Mutations in a nanobody designed against a DUF7674 protein

The target was a DUF7674 domain-containing protein from Rhizobiaceae, possibly one domain of it.

Target sequence: MNATEFTDRLRILLPEFTRIEERLKLEFFPAPIGIVSLCGEVGWHIAANFHSLRNLRALFEVIEAAMARGNDGLKNAVATGLIEGLISSSDNHLSEWEIIVPYLGMESKVYADAWIKFTDTGTISE

Starting nanobody, numbered sequentially along the chain as is the target: EVQLVESGGGVVQPGGSLRLSCVASRIISNLGMKAWYRQTPGNQRDWLATIALFGSAEYADSVKGRFTVSRDNAKNTVYLQMNSLRPEDTALYYCRDWFPKYWGQGTLVTVSS

Predicted starting complex, target first:
């Protein structure tokens, strides 16, 4: 799975994907949208609208397919962008992480757990 | 209050190098994605680079190969190493927190002979 194949599937499954894409095109102009940044925005959006979105199971299946079978660039973008966006939106009280966790596939969960563990042990605190 | 503070700007000759820093002014558990932008008078802010928590980075084509973004998560600090600077790199450089969307005050880079 490459980035184009992934974004085409998201455009079908996620009603606001085209609006997100259009907004980022304006923000990134004249540069093309970065795939990590796009994935981050998607992850944030999914968590922020978790209770109102349809197709959640299909969305998370596509996310897991990218994590498991994506090319290296796509895997990196989904892991470091989309999964971080999901967690960051939850940390900002836009959704509850506990309700999202059951939708994560194996590769997505491994990354999310590592991210959370790092922030619990690597944060600057006394 | 103030969340992000950029530093390291200055005057440099063409071909020179500068390293910008972006540090949170308060210690908070905000380790999300960060980005660098720049702005010239009369124009919008231009995206330059994005960096995720574990160091994954993206670059605008205009700076790819010359600029490198990095981070030190223990210091909640993001860096922009700028090499092979050109007069067209003259701008006000901003650090941005991705979520929530916060901007620093900017640090001025002037590239002139």
């Amino acid at each position: 799975m490459n980035a184009t194949e992934f974004t085409d599937r998201l455009r079908i499954l996620l009603p606001e994907f085209t609006r997100i894409e259009e907004r980022l095109k304006l923000e990134f102009f004249p540069a093309p949208i970065g795939i990590v940044s796009l994935c981050g925005e998607v992850g944030w959006h999914i968590a922020a609208n978790f209770h109102s979105l349809r197709n959640l199971r299909a969305l998370f299946e596509v996310i897991e397919a990218a994590m498991a079978r994506g090319n290296d660039g796509l895997k990196n973008a989904v892991a470091t962008g989309l999964i971080e966006g999901l967690i960051s939106s939850s940390d900002n009280h836009l959704s509850e992480w506990e309700i999202i966790v059951p939708y994560l596939g194996m590769e997505s969960k491994v990354y999310a757990d590592a991210w959370i563990k790092f922030t619990d042990t690597g944060t600057i605190s006394e | 209050e103030v969340q992000l503070v950029e530093s390291g700007g200055g005057v440099v000759q063409p071909g020179g190098s500068l390293r910008l820093s972006c540090v949170a002014s308060r210690i908070i558990s905000n380790l999300g994605m960060k980005a660098w932008y720049r702005q010239t008078p009369g124009n919008q802010r231009d995206w330059l680079a994005t960096i995720a928590l574990f160091g994954s980075a993206e670059y605008a084509d205009s700076v790819k190969g010359r600029f490198t973004v990095s981070r030190d998560n223990a210091k909640n600090t993001v860096y922009l190493q700028m090499n092979s600077l050109r007069p067209e790199d003259t701008a006000l450089y901003y650090c941005r927190d991705w979520f929530p969307k916060y901007w620093g005050q900017g640090t001025l880079v002037t590239v002139s002979s």

All structures and binding effects described here were computed, and none was measured in an experiment.

1. F99Y, in the nanobody's CDR3, decreased predicted affinity. F99 had lain against the target's helical residues G40, E41 and W44. Tyrosine hydrogen-bonded to the backbone of G40 and E41 and reached G85 and S88, but no longer packed against E41. These contacts did not clearly explain the loss. The starting design remained the current lead.

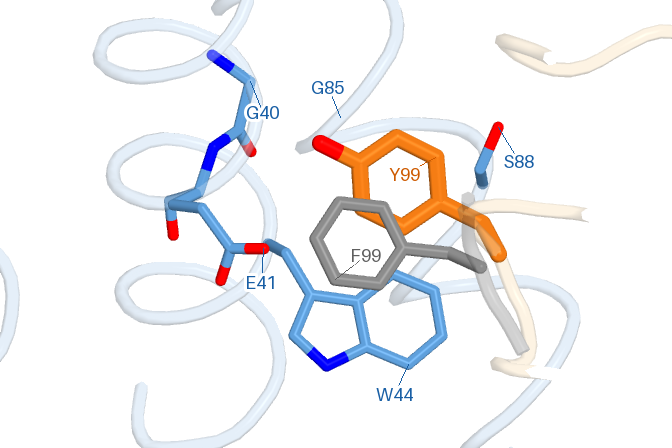
F99Y beside target G40, E41, W44, G85 and S88, with the old side chain in gray, the new in orange and target residues in blue. Only one of the repeated predictions is pictured each time, with dashes for its possible hydrogen bonds; the text counts only contacts that most of the models share.

2. The CDR2 mutant F54M, S56D, E58D came out behind in the prediction. It could not be placed reliably on the target, so its contacts were unknown. In the current lead, F54 met the target's aromatic Y111, W115 and F118, S56 hydrogen-bonded to N76 and T80, and E58 bonded to the backbone from I35 to S37. No single mutation could be blamed.

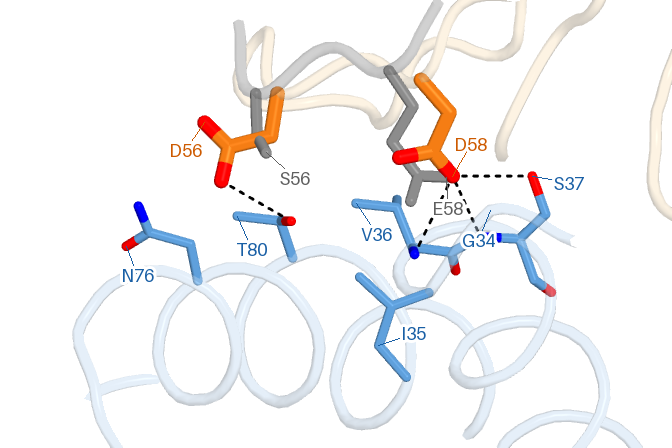
E58D and S56D with target G34 to S37, N76 and T80.

3. With L31M in CDR1 and S56H and E58M in CDR2, predicted affinity fell sharply, and again no dependable binding position emerged. Nanobody L31 had rested against target T119, and histidine added bulk where S56 met N76 and T80. Methionine at 58 could not replace the carboxylate's hydrogen bonds to the I35 to S37 backbone, a plausible but unisolated cause.

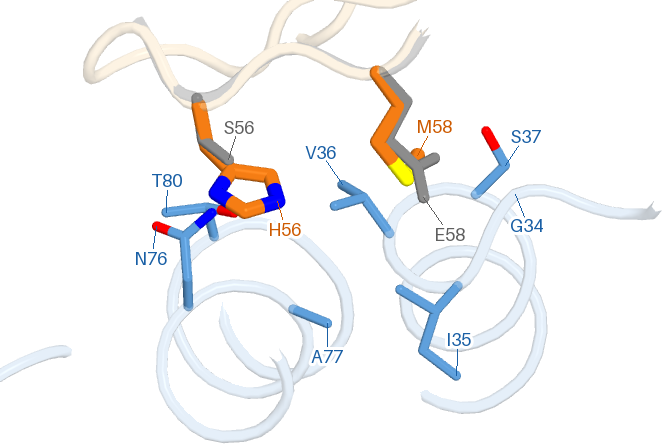
E58M and S56H, laid onto the earlier design's pose, with target G34 to S37, N76, A77 and T80.

4. S56G alone left predicted affinity essentially unchanged and was not kept. Glycine gave up the serine's hydrogen bonds to target N76 and T80 and only grazed those residues. The bonds therefore seemed to contribute little, as often happens when polar groups can bond to water instead.

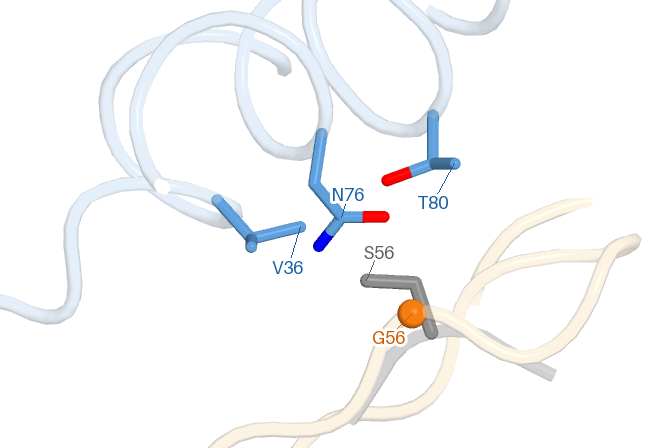
S56G near target V36, N76 and T80.

5. The CDR2 mutant L53W was predicted to bind more weakly. L53 had packed against target W115 and F118 while its backbone hydrogen-bonded to E84. Tryptophan added contact with T119 but lost the backbone bond. Nanobody S56 also stopped packing against T80, and framework N73 against F118, suggesting that the large ring displaced its surroundings.

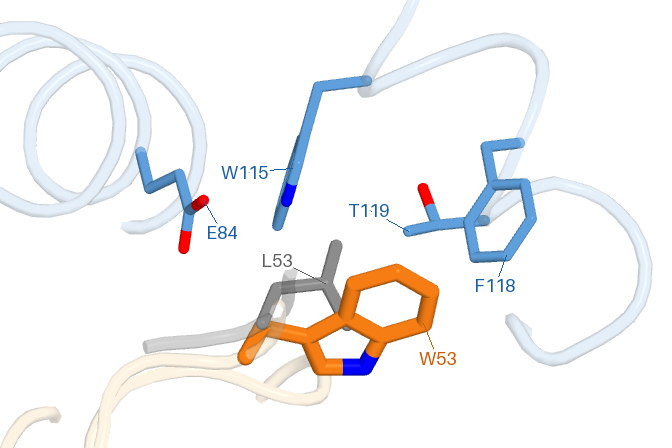
L53W with target E84, W115, F118 and T119.

6. A57T and E58D in CDR2, with P100R in CDR3, increased predicted affinity, and this mutant became the current lead. T57 only brushed target V36. The shorter D58 kept hydrogen bonds to S37 and the V36 and S37 backbone, with less contact at I35. Whereas P100 had scarcely reached target N92, R100 bonded to the backbone of S88, and neighbouring F99 exchanged packing on E41 for E84. This mutant alone could not apportion the gain.

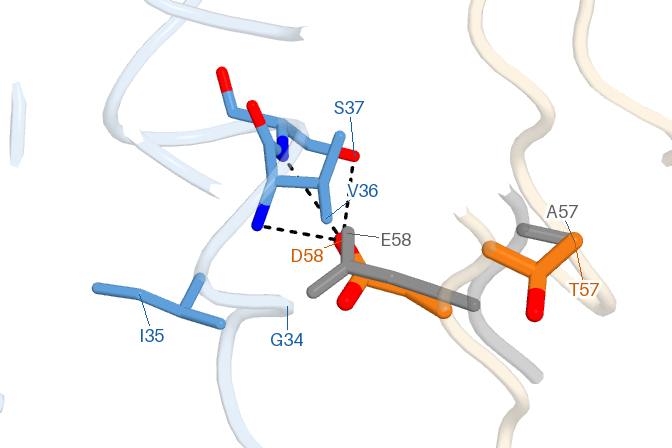
E58D and A57T beside target G34, I35, V36 and S37.

7. Combining L31A in CDR1 with S56G in CDR2 improved the modelled interface, and both were carried forward. Nanobody A31 touched target T119 as leucine had, while G56 lost the serine's bond to T80 and sat loosely near V36, N76 and T80. S56G had been neutral earlier, but in a different background, so L31A could not take sole credit. Smaller residues may have let the loops settle more easily, although the contacts showed no clear cause.

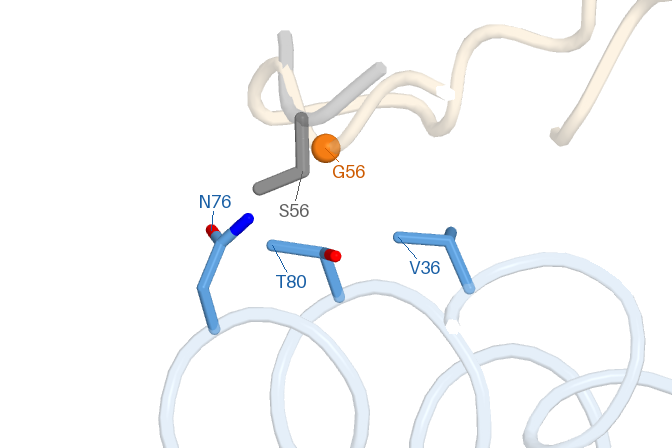
S56G alongside target V36, N76 and T80.

8. The mutant carrying L53I and D58Q in CDR2 and W98H in CDR3 fell far behind in the prediction, with no trustworthy bound arrangement. Isoleucine altered the branching of the side chain against target W115 and F118, and glutamine removed the charge facing the I35 to S37 backbone. Histidine shrank a ring that had covered L24, F28, S37 and E41. Any of these could have contributed.

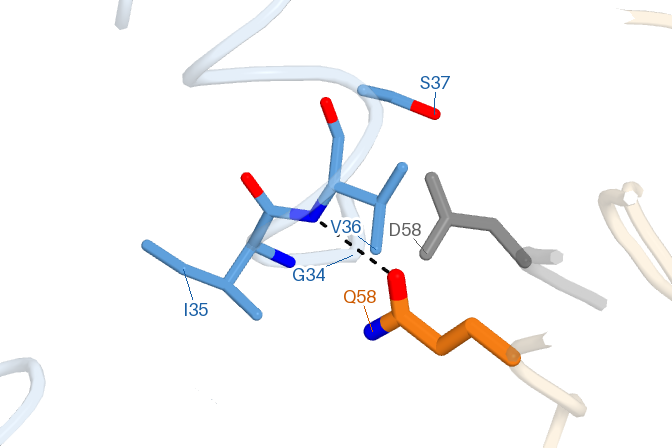
D58Q with target G34, I35, V36 and S37.

9. Reverting CDR2 position 58 with D58E greatly decreased predicted affinity. Glutamate still bonded to the target backbone from I35 to S37 and added packing on I35, but lacked aspartate's additional hydrogen bond to S37. Since the charge was unchanged, length apparently mattered: in this background, the shorter acid probably placed its carboxylate better. This supported a role for E58D in the gain of mutant 6.

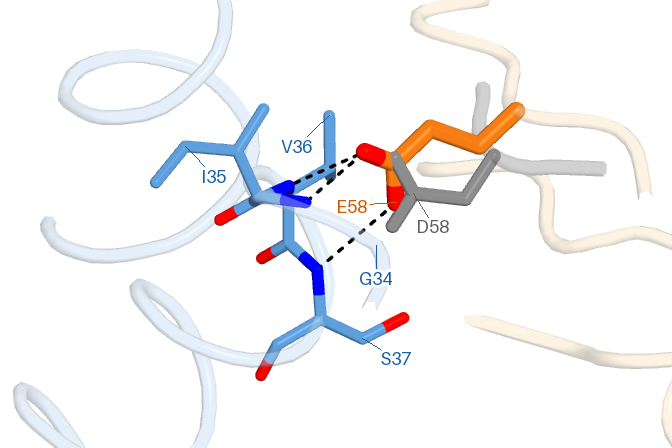
D58E with target G34, I35, V36 and S37.

10. The modelled interface deteriorated with F54L in CDR2 and F99Q in CDR3. L54 stayed against target Y111, W115 and F118 but no longer reached I124. Q99 retained only W44, losing the phenylalanine's packing on G40, E84, G85 and S88. Nanobody K101 also came near the like-charged target R23. Glycines leave flat helix surfaces that suit a ring, so F99Q was a likely contributor, though it was not tested alone.

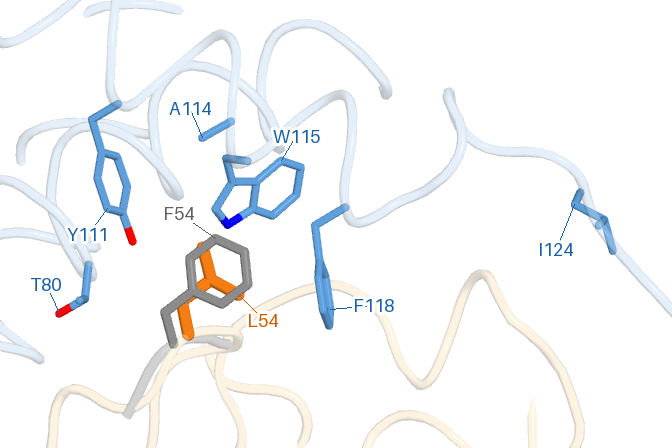
F54L among target T80, Y111, A114, W115, F118 and I124.

11. The CDR1 mutant I28R, S29D, N30G finished about level in the prediction and was not adopted. None of the original residues had made lasting contact with the target, and neither did D29 or G30. R28 formed a salt bridge with target D120, but such a pair at the rim may barely repay the cost of shedding water and ordering a long side chain.

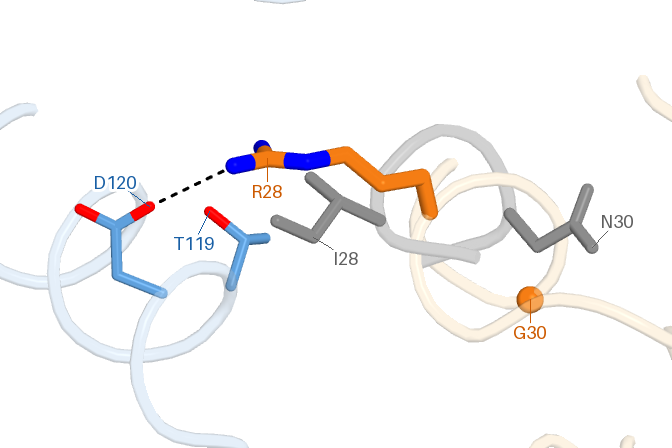
I28R and N30G near target T119 and D120.

12. G32P in CDR1 together with L53Y in CDR2 was predicted to bind more weakly. Proline packed against target E84 and W115, which glycine had only skimmed. Y53 kept the backbone bond to E84 and contact with W115, but traded F118 for T119. Nanobody N73 also left F118, and K101 approached target R23. Poorer coverage of F118 may have outweighed the proline's new contacts.

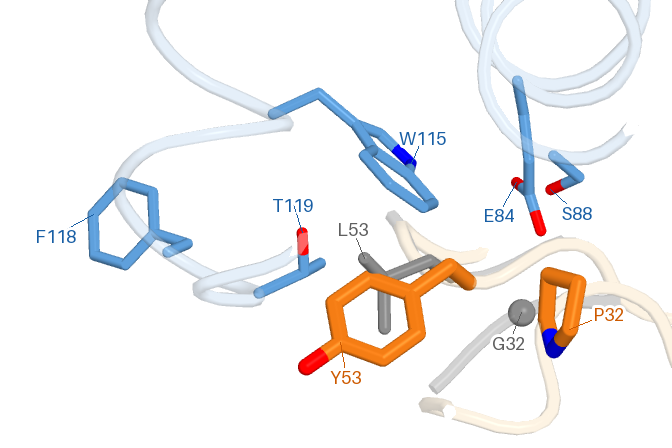
L53Y and G32P with target E84, S88, W115, F118 and T119.

13. The CDR2 mutations L53N, F54Y and G56P caused a large drop in predicted affinity. Polar N53 kept W115 but lost target F118 and the backbone bond to E84. Y54 held Y111 but left W115, F118 and I124 for T80, while P56 made only glancing contact. Despite some new CDR1 packing, the hydrogen bonds from nanobody M33 to E84 and from T50 to S37 disappeared. Together, the mutations seemed to unseat CDR2 from the aromatic patch.

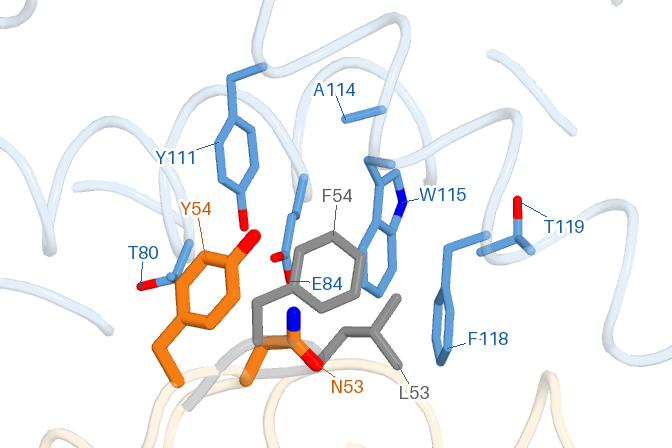
F54Y and L53N with target T80, E84, Y111, W115 and F118.

14. L53Y on its own came out behind in the prediction. Tyrosine preserved the leucine's backbone bond to target E84 and its packing on W115 and F118, and added T119. However, nanobody N73 lost contact with F118, as it had with every aromatic residue at 53. A ring probably crowded a space that leucine fitted well.

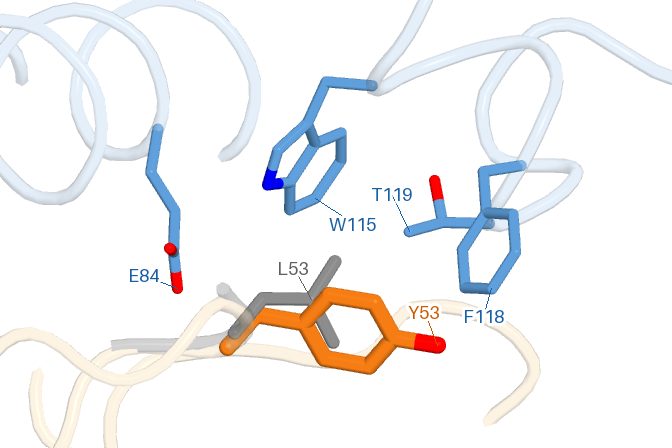
L53Y beside target E84, W115, F118 and T119.

15. F99Y, made again in the current lead, increased predicted affinity and was carried forward. Tyrosine kept all the phenylalanine's packing on target G40, W44, E84, G85 and S88, and added hydrogen bonds to E84 and the G85 backbone. Nanobody W98 lost packing on E41 but still bonded to it. In mutant 1, tyrosine had bonded to G40 and E41 instead. The intervening mutations, perhaps the adjacent P100R, had apparently positioned the ring so that its hydroxyl found better partners.

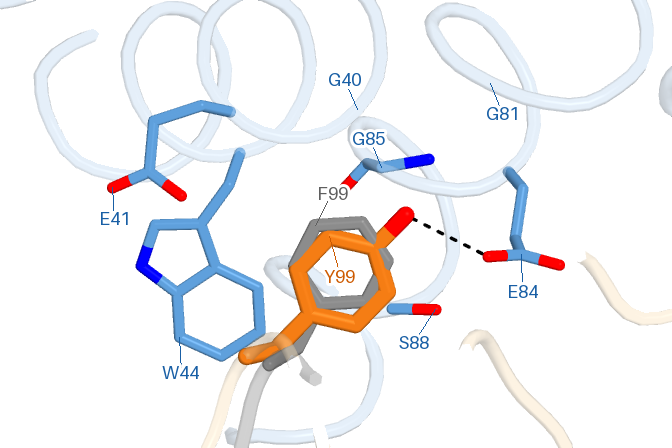
F99Y among target G40, E41, W44, G81, E84, G85 and S88.

16. With W98T in CDR3, the modelled interface deteriorated severely. Tryptophan had packed against target L24, F28 and S37 and hydrogen-bonded to E41, whereas threonine hardly reached E41 and lost the rest. Nanobody Y99 also lost its bond to the G85 backbone. The indole, a broad nonpolar surface with a hydrogen-bond donor, seemed both to fill this site and to steady its neighbour.

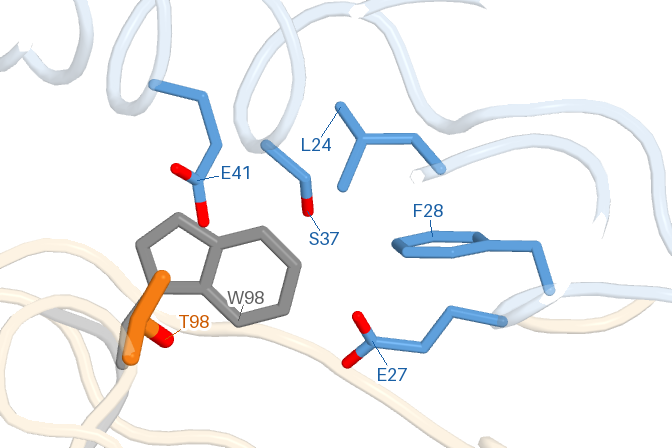
W98T with target L24, E27, F28, S37 and E41.

17. T50S in CDR2 made no appreciable difference to predicted affinity, and threonine was retained. Serine kept the hydrogen bond to target S37, against which nanobody M33 now also packed. The threonine's methyl group appeared dispensable.

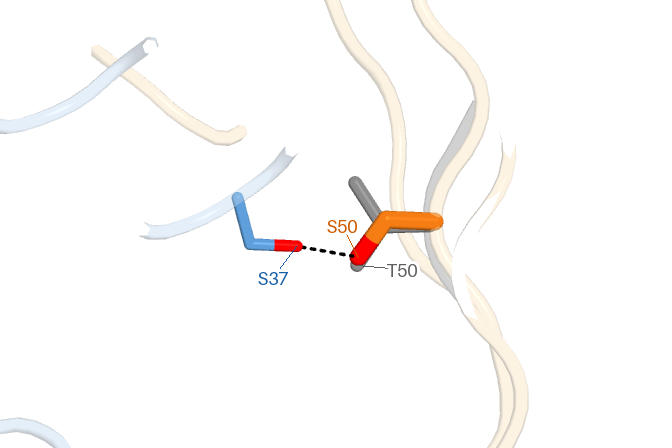
T50S next to target S37.

18. The mutant with R26Y in CDR1 and F54Y in CDR2 was predicted to bind more weakly. Neither residue at 26 engaged the target, and Y54 packed on Y111, W115 and F118 as phenylalanine had. A hydroxyl with no bonding partner may have been costly in that nonpolar patch, but the contacts gave no clear explanation, and R26Y could not be excluded.

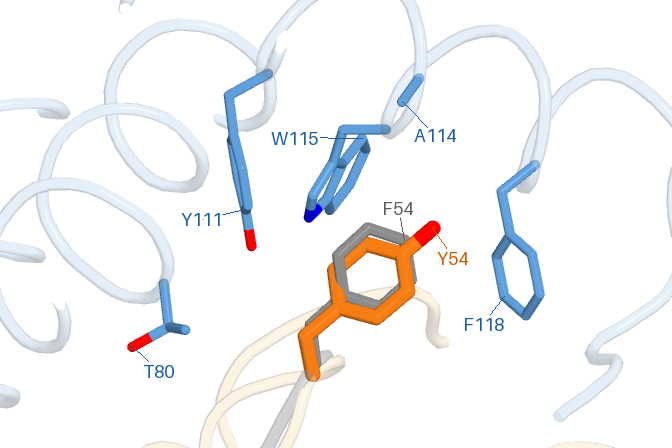
F54Y with target T80, Y111, A114, W115 and F118.

The best design overall was mutant 15, which carried L31A, S56G, A57T, E58D, F99Y and P100R. It came out far ahead of the starting nanobody in the prediction, and its interface was modelled with confidence.

Final sequence: EVQLVESGGGVVQPGGSLRLSCVASRIISNAGMKAWYRQTPGNQRDWLATIALFGGTDYADSVKGRFTVSRDNAKNTVYLQMNSLRPEDTALYYCRDWYRKYWGQGTLVTVSS

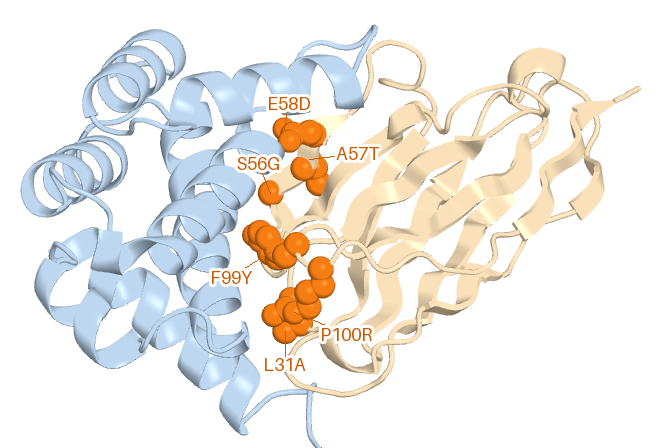
The final complex, with the target in pale blue, the nanobody in pale orange and side chains differing from the start as orange spheres.

The predictions favored a binder that engaged the target in three regions. At the target's exposed I35 to S37 backbone, they preferred a short acid, D58, supported by a small hydroxyl residue at 50. On the helices bearing L24, F28, E41, W44 and G85, they favored tryptophan at 98 and a ring at 99. Tyrosine was preferable there only once it could bond to E84 and G85, in designs where R100 reached S88. At the aromatic patch of Y111, W115 and F118, they favored nonpolar L53 and F54, with the backbones of nanobody residues 33 and 53 bonded to E84.

Small residues suited nanobody positions 31 and 56. Framework Y37 and CDR3 R96 engaged target E27, and framework W47 covered F28, although none of these was varied. The predictions argued most directly against lengthening D58, shrinking W98 or placing a ring at 53. Every mutant that replaced F54 also fared worse, though always alongside other changes, and a salt bridge at the CDR1 rim brought no evident benefit.